Engineer: The target is the transcriptional regulatory protein OmpR from the Pseudomonas fluorescens group: MLAFDDWRLDMVSHRLFHIDGEEVILSGADFALLKLFLDHPQEILDRDTIGNATRGRDLMPLDRIVDMAVSRLRQRLRDTEKPPRLIRTVRGSGYQLAATVVASNGH

The starting nanobody is: QVQLQESGGGLVQAGGSLRLSCAASGNTSIILASGWYRQAPGKEREFVAGIYVDLTDYADSVKGRFTISRDNAKNTVYLQMNSLKPEDTAVYYCAAISFRVISSYWGQGTQVTVSS

Modelled complex:
Amino acid sequence: MLAFDDWRLDMVSHRLFHIDGEEVILSGADFALLKLFLDHPQEILDRDTIGNATRGRDLMPLDRIVDMAVSRLRQRLRDTEKPPRLIRTVRGSGYQLAATVVASNGH
Amino acid sequence: QVQLQESGGGLVQAGGSLRLSCAASGNTSIILASGWYRQAPGKEREFVAGIYVDLTDYADSVKGRFTISRDNAKNTVYLQMNSLKPEDTAVYYCAAISFRVISSYWGQGTQVTVSS
């Protein structure tokens, strides 16, 4: 279970829970993108890192698809203010999860 | 370890239609997002359409004329191109992205030629 902001994510079942009790069901694609951000809390991830640069040093021709995926993830996380507060757009064409991530291990 | 193969290109008269197919093979379960790009001679590769889960997006120049869709059972993405114009003439490339293995994939391209 990973906790971040007002959310809890079950890494086994891919189930996402809000502190108000709502469950959000993530697609496998949304889960994969969220996991990428949770693995890099507070880090600025540029579009090359998110969209996986295709030829080493080439410009990232896939920006539109990456931006679509981030936009959908923001909607699932209720990150709909302008500007978004949880997955922030950072000057220089990157994205950042603006939250600490806390893991819990059961005994 | 994903391979993409486009098909369906060809010569068509202006106002006509074509459907492009992008068949994926290999470890296709890692593909999370797909799109179509095109490149005319002497120009940079440009975005045409993208699909992510249930979201679609289009370049302004093709919106209302082109439709992207996906058949997950066949691991195939389609681009339905209607009301074709000479300026749509280009090599069309399929692209796919994985966020799981931090990789992207491109097909070899299929030529679309629209004559007036």

Analyst: All structures and binding changes here are computed predictions, not laboratory measurements.

Engineer: Numbering each chain sequentially, what does the first step, Leu32→Val + Tyr52→His, do to the nanobody?

Analyst: Predicted binding is reduced. Leu32 in CDR1 rests against the target's Ala29, while Tyr52 in CDR2 hydrogen-bonds to the target's Ala29 and Asp30 and lies against Met68, Ala69 and Arg72. Smaller side chains may cover this helical surface less well, but the variant has no reliable placement to inspect. The starting design remains the current lead.

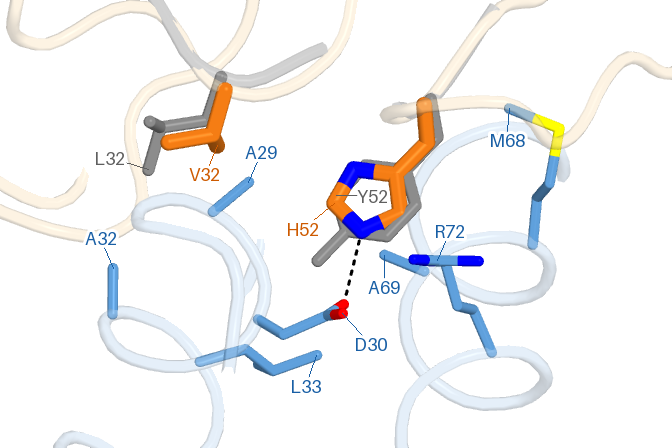
Tyr52→His + Leu32→Val near the target's Ala29, Asp30 and Arg72, with old side chains gray, new ones orange and target residues blue. In every panel, a dashed line is a polar contact in that particular model; the discussion ignores those that don't recur across predictions.

Engineer: What about Gly50→Phe + Tyr52→Trp?

Analyst: The modelled interaction gets much weaker, and the pose becomes uncertain. Gly50 in CDR2 only grazes the target's Ile65 and Met68. Adding a ring there while enlarging Tyr52 could crowd the interface, though the two effects can't be separated.

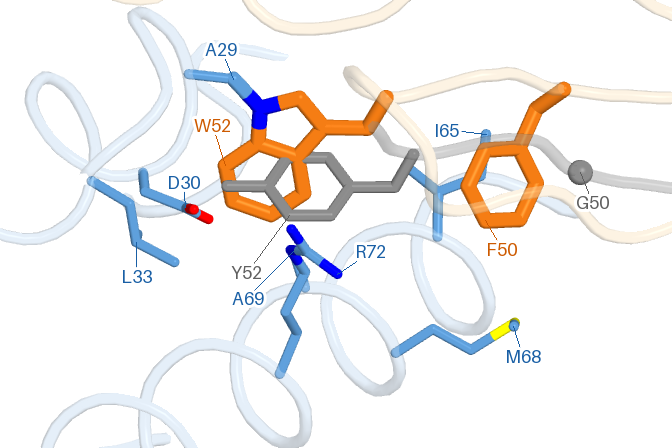
Tyr52→Trp + Gly50→Phe beside the target's Asp30, Ile65 and Met68.

Engineer: And Leu32→Asp + Leu55→Asp?

Analyst: Predicted binding is much stronger, making this the current lead. In CDR2, Leu55 only leans on the target's Arg72, whereas Asp55 forms a salt bridge with it, and the binder's Asp54 gives up its own. Asp32 keeps the contact with the target's Ala29, and framework Tyr37 gains one with Ile65. A better-placed partner for the arginine plausibly helps, but either mutation could contribute.

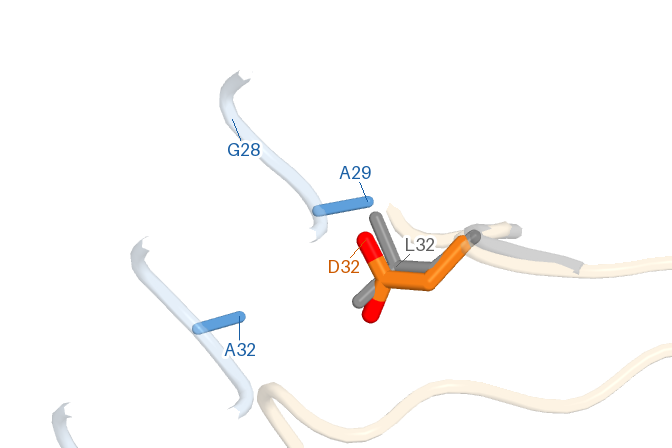
Leu32→Asp beside the target's Gly28, Ala29 and Ala32.

Engineer: With both aspartates in place, how does Gly50→Asn + Ser104→Thr fare?

Analyst: Predicted binding drops sharply. Asn50 reaches the target's Ile65, while the binder's Tyr37 loses that contact. In CDR3, Thr104 keeps serine's contact with the target's Asn52, adds Leu62 and hydrogen-bonds to the Gly51 backbone. Pressing a polar amide against isoleucine may cost more than these additions return.

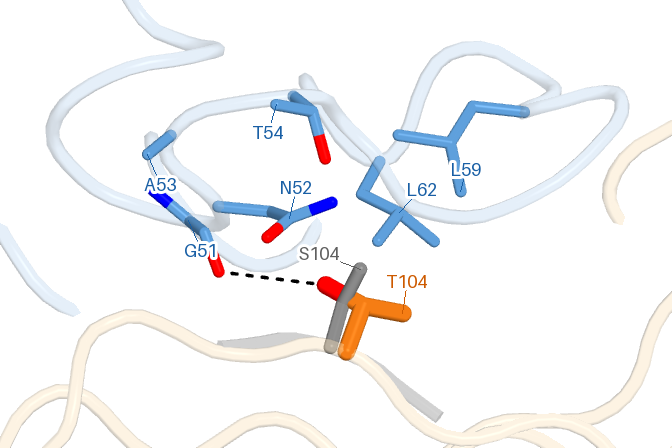
Ser104→Thr near the target's Gly51, Asn52 and Leu62.

Engineer: What happens with Phe99→Trp + Ser103→Phe in CDR3?

Analyst: The modelled interaction gets weaker. Phe99 sits in a hydrophobic patch formed by the target's Ala32, Leu33, Ile50 and Ala69. Trp99 keeps those contacts, adds Leu36 and hydrogen-bonds to the Ile50 backbone. Phe103 meets the target's Thr54, where serine only skims Gly51 and Asn52. These added contacts don't explain the loss.

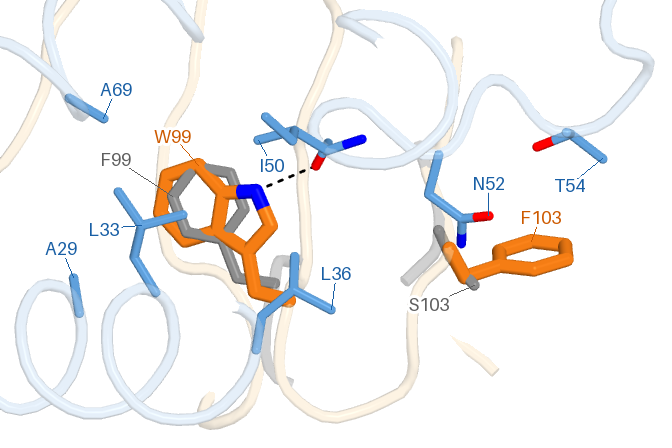
Phe99→Trp + Ser103→Phe with the target's Leu33, Leu36, Ile50 and Thr54.

Engineer: How about Tyr52→Leu + Ile102→Val?

Analyst: Predicted binding is essentially unchanged, so the current lead stays. Leu52 still covers the target's Ala29 and Ala69 but gives up tyrosine's other contacts, including its hydrogen bonds. In CDR3, Val102 draws back from the target's Asn52, and the binder's Val53 loses Ser27. Nonpolar coverage of the alanines may therefore matter more than those hydrogen bonds.

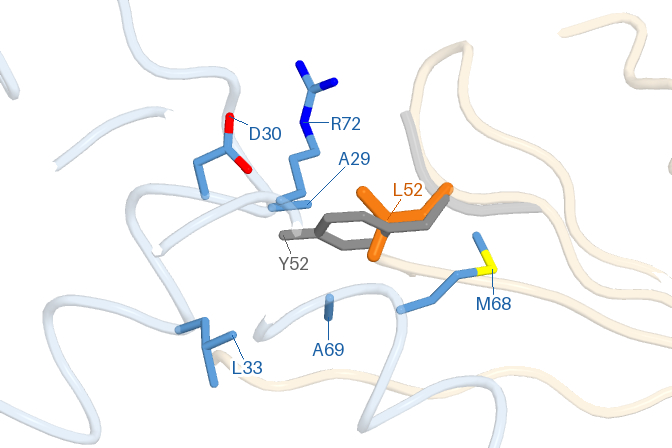
Tyr52→Leu near the target's Ala29, Asp30 and Ala69.

Engineer: And Val53→Leu + Ile102→Val?

Analyst: Predicted binding stays about level. Leu53 in CDR2 keeps valine's contacts with the target's Ser27 and Arg72 and adds Ala29, while Val102 again only brushes the target's Asn52 and its surroundings. Both positions seem to tolerate a modest change in aliphatic size, but neither mutation is kept.

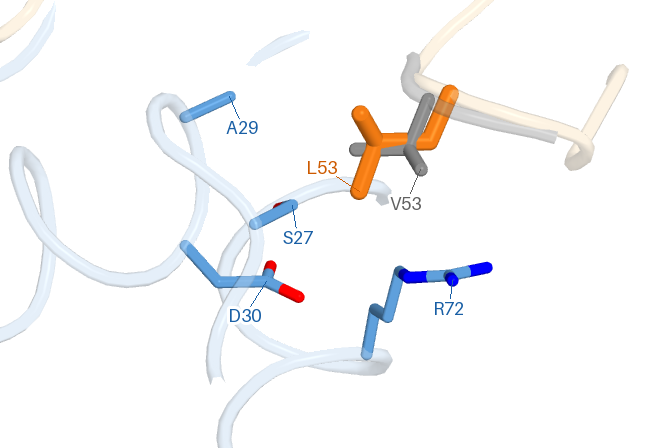
Val53→Leu beside the target's Ser27, Ala29 and Arg72.

Engineer: What does Gly35→Arg + Ser103→Asp do?

Analyst: It makes the modelled interaction far weaker, with no dependable pose. Gly35 in CDR1 lies just within reach of the target's Ile65, so a long, charged arginine may find neither room nor suitable chemistry. Asp103 also brings charge to a position that hardly engages the target, and could share the blame.

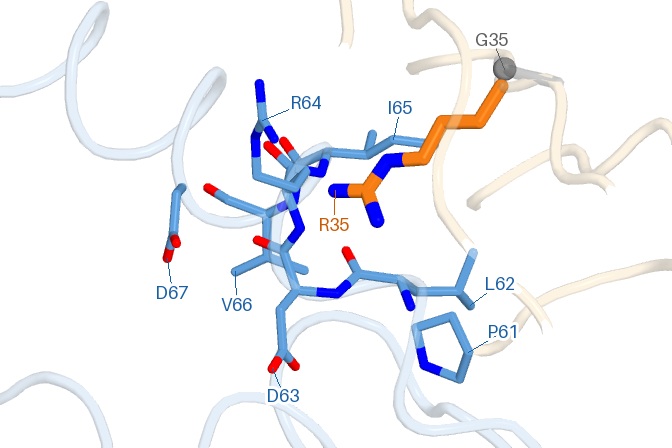
Gly35→Arg laid onto the earlier design's pose, near the target's Leu62, Arg64 and Ile65.

Engineer: Next, Asp32→Leu + Thr56→Ser?

Analyst: Predicted binding is weaker. Residue 32 touches the target's Ala29 either way, and residue 56 in CDR2 stays at the fringe of Met68, so the contacts offer no explanation. The result hints that Asp32 contributes to the earlier gain, although Ser56 prevents a clean comparison.

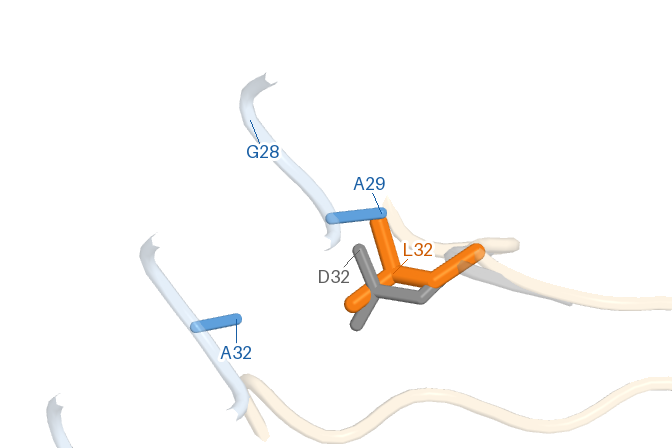
Asp32→Leu next to the target's Gly28, Ala29 and Ala32.

Engineer: What comes of Asp57→Gln + Ser104→Gln?

Analyst: There is no real change in predicted binding, and the current lead stands. In CDR2, Gln57 trades aspartate's salt bridge with the target's Arg64 for a hydrogen bond, and the binder's Tyr58 loses its backbone bond to that arginine. Gln104 adds a backbone bond to the target's Gly51 and contact with Leu62, while the binder's Ile102 reaches Leu36. Either the salt bridge is dispensable or these gains offset it.

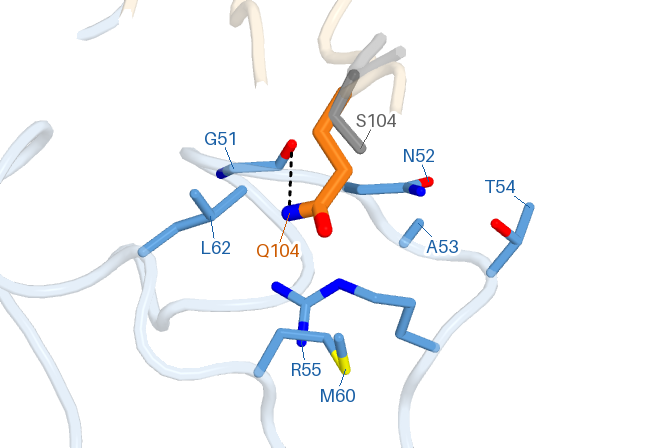
Ser104→Gln near the target's Gly51, Asn52 and Leu62.

Engineer: And Ile51→Val + Val53→Phe in CDR2?

Analyst: Predicted binding is greatly reduced. Residue 51 remains marginal to the target's Met68. Phe53 extends beyond valine's partners, Ser27 and Arg72, to the target's Ala29 and Asp30, and the binder's Tyr52 loses its hydrogen bond to the Ala29 backbone. The rigid ring may disturb its neighbour's seating in a way that leucine doesn't.

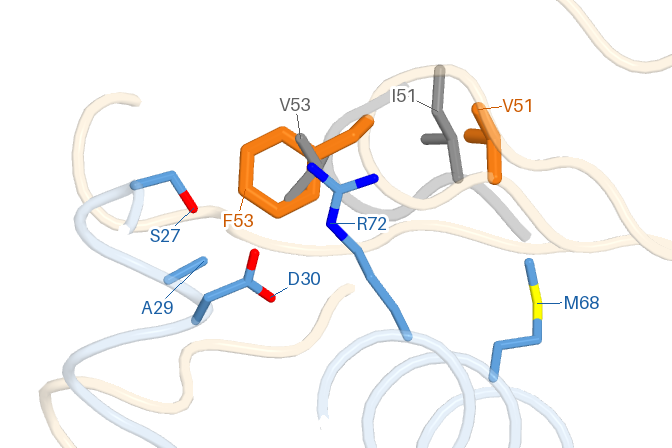
Val53→Phe + Ile51→Val with the target's Ser27, Ala29, Asp30 and Met68.

Engineer: How does Asp32→Met + Asp55→Lys turn out?

Analyst: The modelled interaction weakens greatly, and the nanobody can't be placed with confidence. Lys55 puts a positive charge where aspartate pairs with the target's Arg72, so repulsion is a likely factor. Met32 also removes the acid beside the target's Ala29.

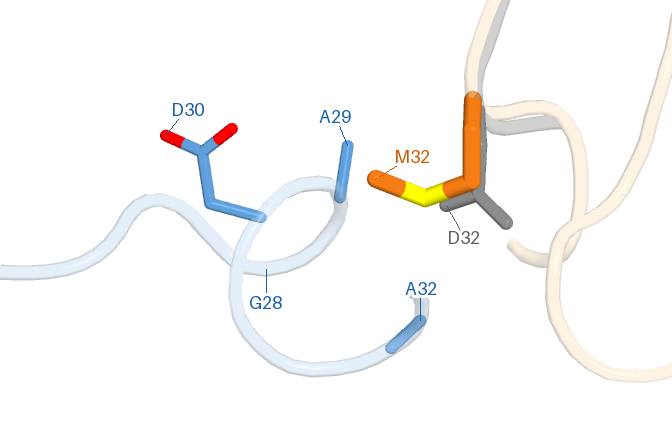
Asp32→Met laid onto the earlier design's pose, near the target's Ala29, Asp30 and Ala32.

Engineer: What about Asp32→Glu + Asp57→Gly?

Analyst: Predicted binding is improved, and this becomes the current lead. The longer Glu32 keeps the charge and touches the target's Ala32 as well as Ala29. Gly57 abandons the salt bridge to the target's Arg64 and most contact with Met68, while the binder's Ile102 gains Leu36. That bridge appears unnecessary. Glutamate's reach or glycine's flexibility might improve the fit, but neither is isolated.

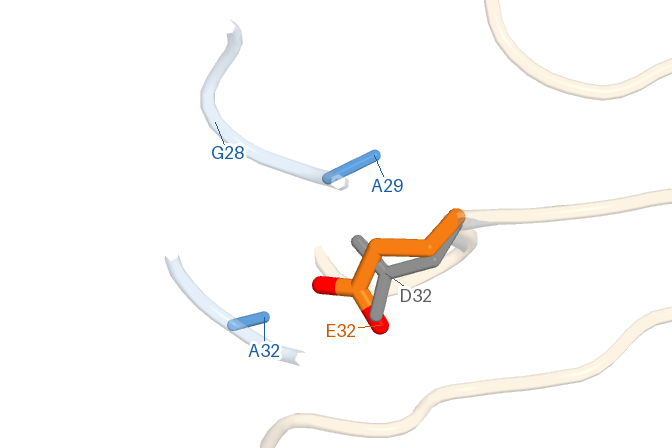
Asp32→Glu beside the target's Gly28, Ala29 and Ala32.

Engineer: Building on Glu32 and Gly57, what does Asp55→Glu + Phe99→Lys give?

Analyst: Much weaker predicted binding, without a trustworthy pose. Glu55 retains the charge that suits the target's Arg72, though its length could alter the pairing. Lys99 is the likelier problem, since it replaces a ring nestled against the target's Leu33 and Ile50 with a charge that is costly to bury.

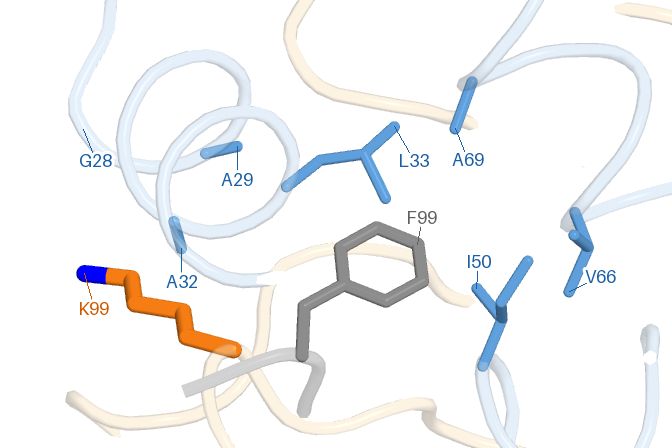
Phe99→Lys laid onto the earlier design's pose, among the target's Ala32, Leu33, Ile50 and Ala69.

Engineer: And Val53→Leu + Ser104→Asp?

Analyst: Predicted binding falls steeply. Leu53 again adds the target's Ala29. Asp104 exchanges serine's hydrogen bond to the target's Asn52 backbone for bonds to Thr54, and also touches Ala53 and Leu62. Framework Tyr93 picks up the target's Met60. Because Leu53 is tolerated in an earlier step, suspicion falls on Asp104, perhaps for bringing charge against a leucine.

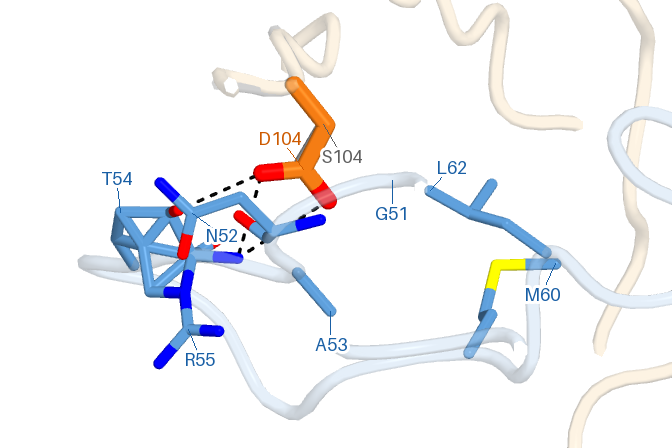
Ser104→Asp near the target's Asn52, Thr54 and Leu62.

Engineer: What is the effect of Tyr52→Asp + Tyr58→Phe?

Analyst: The modelled interaction gets far weaker, leaving the pose unresolved. Asp52 would remove the ring covering the target's Ala29 and Ala69 and place a like charge near Asp30. Tyr58 in CDR2 bonds to the target's Arg64 through its backbone, which phenylalanine retains, so Asp52 seems the more probable cause.

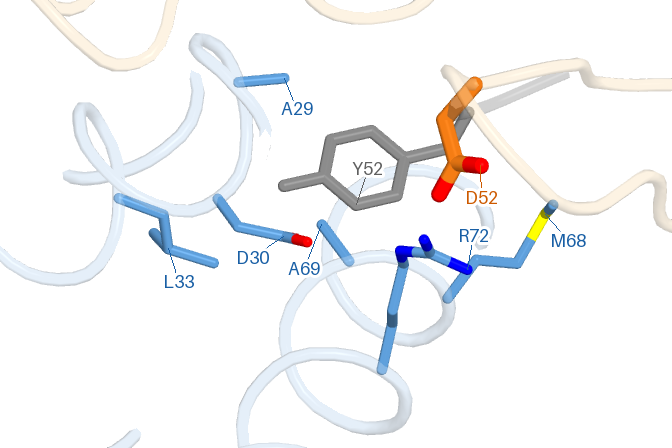
Tyr52→Asp laid onto the earlier design's pose, near the target's Ala29, Asp30 and Ala69.

Engineer: How about Tyr52→Gln + Ala95→Thr?

Analyst: Predicted binding is much reduced, and again no convincing pose emerges. Glutamine can hydrogen-bond but may replace tyrosine's nonpolar face poorly, which fits leucine being tolerated there. Ala95 in CDR3 only grazes the target's Leu62, and a branched threonine could crowd that spot too.

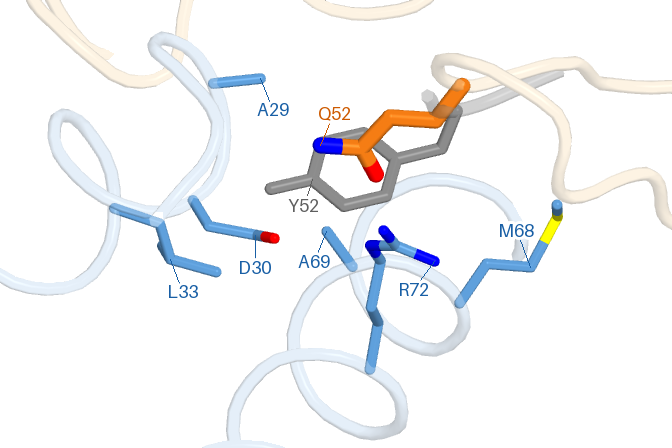
Tyr52→Gln laid onto the earlier design's pose, beside the target's Ala29, Asp30 and Arg72.

Engineer: And Val53→Glu + Ser104→Asp?

Analyst: The modelled interaction is much weaker. Glu53 hydrogen-bonds to the target's Ser27 and still touches Arg72, but sits close to the like-charged Asp30. Asp104 loses serine's bond to the target's Asn52 and lies against Leu62, while framework Trp106 loses Met60. Both charges look poorly placed, and new contacts from the binder's Tyr37 and Ile102 apparently can't compensate.

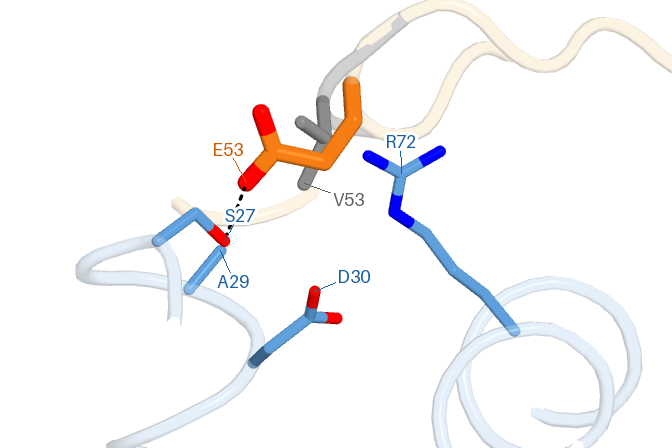
Val53→Glu near the target's Ser27, Asp30 and Arg72.

Engineer: Which design comes out best overall?

Analyst: The one carrying Leu32→Glu + Leu55→Asp + Asp57→Gly. Its predicted binding is much stronger than the starting design's, though the modelled interface is only moderately confident.

Its sequence is: QVQLQESGGGLVQAGGSLRLSCAASGNTSIIEASGWYRQAPGKEREFVAGIYVDDTGYADSVKGRFTISRDNAKNTVYLQMNSLKPEDTAVYYCAAISFRVISSYWGQGTQVTVSS

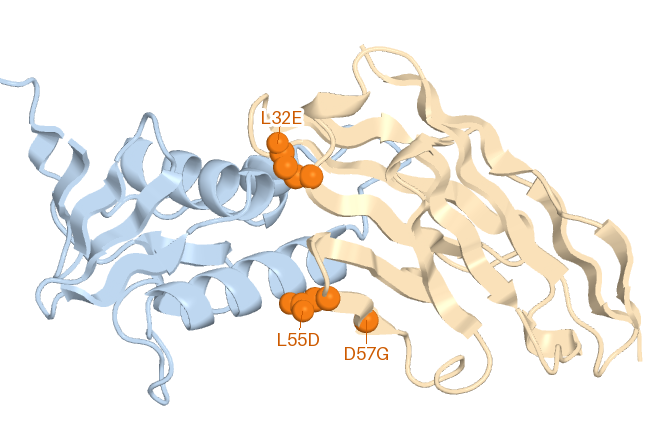
The final complex, with the target pale blue, the binder pale orange and side chains that differ from the start as orange spheres.

Engineer: What does this target want from a binder?

Analyst: The predictions favor hydrophobic coverage of its helices, with selectively placed acids. The binder's Phe99 fills the patch at the target's Ala32, Leu33, Ile50 and Ala69. The binder's Tyr37, Ile97 and Trp106 surround the target's Leu62, and Phe47 and the Tyr58 backbone engage its Arg64. Binder position 52 suits tyrosine, or apparently leucine, over the target's Ala29 and Ala69, while 53 and 102 suit aliphatic residues. Aspartate at binder position 55 pairs with the target's Arg72, and an acid at 32 accompanies both improvements, although it forms no salt bridge. Binder position 57 needs no charge, and 104 does well as serine or glutamine.

The predictions argue against enlarging the binder's Gly35 or Gly50, tryptophan or smaller polar residues at 52, phenylalanine at 53, and lysine at 55 or 99. They also disfavor acids facing the target's Asp30 or Leu62. Every step pairs mutations, so these preferences are inferences, and extra contacts alone are no guarantee of stronger predicted binding.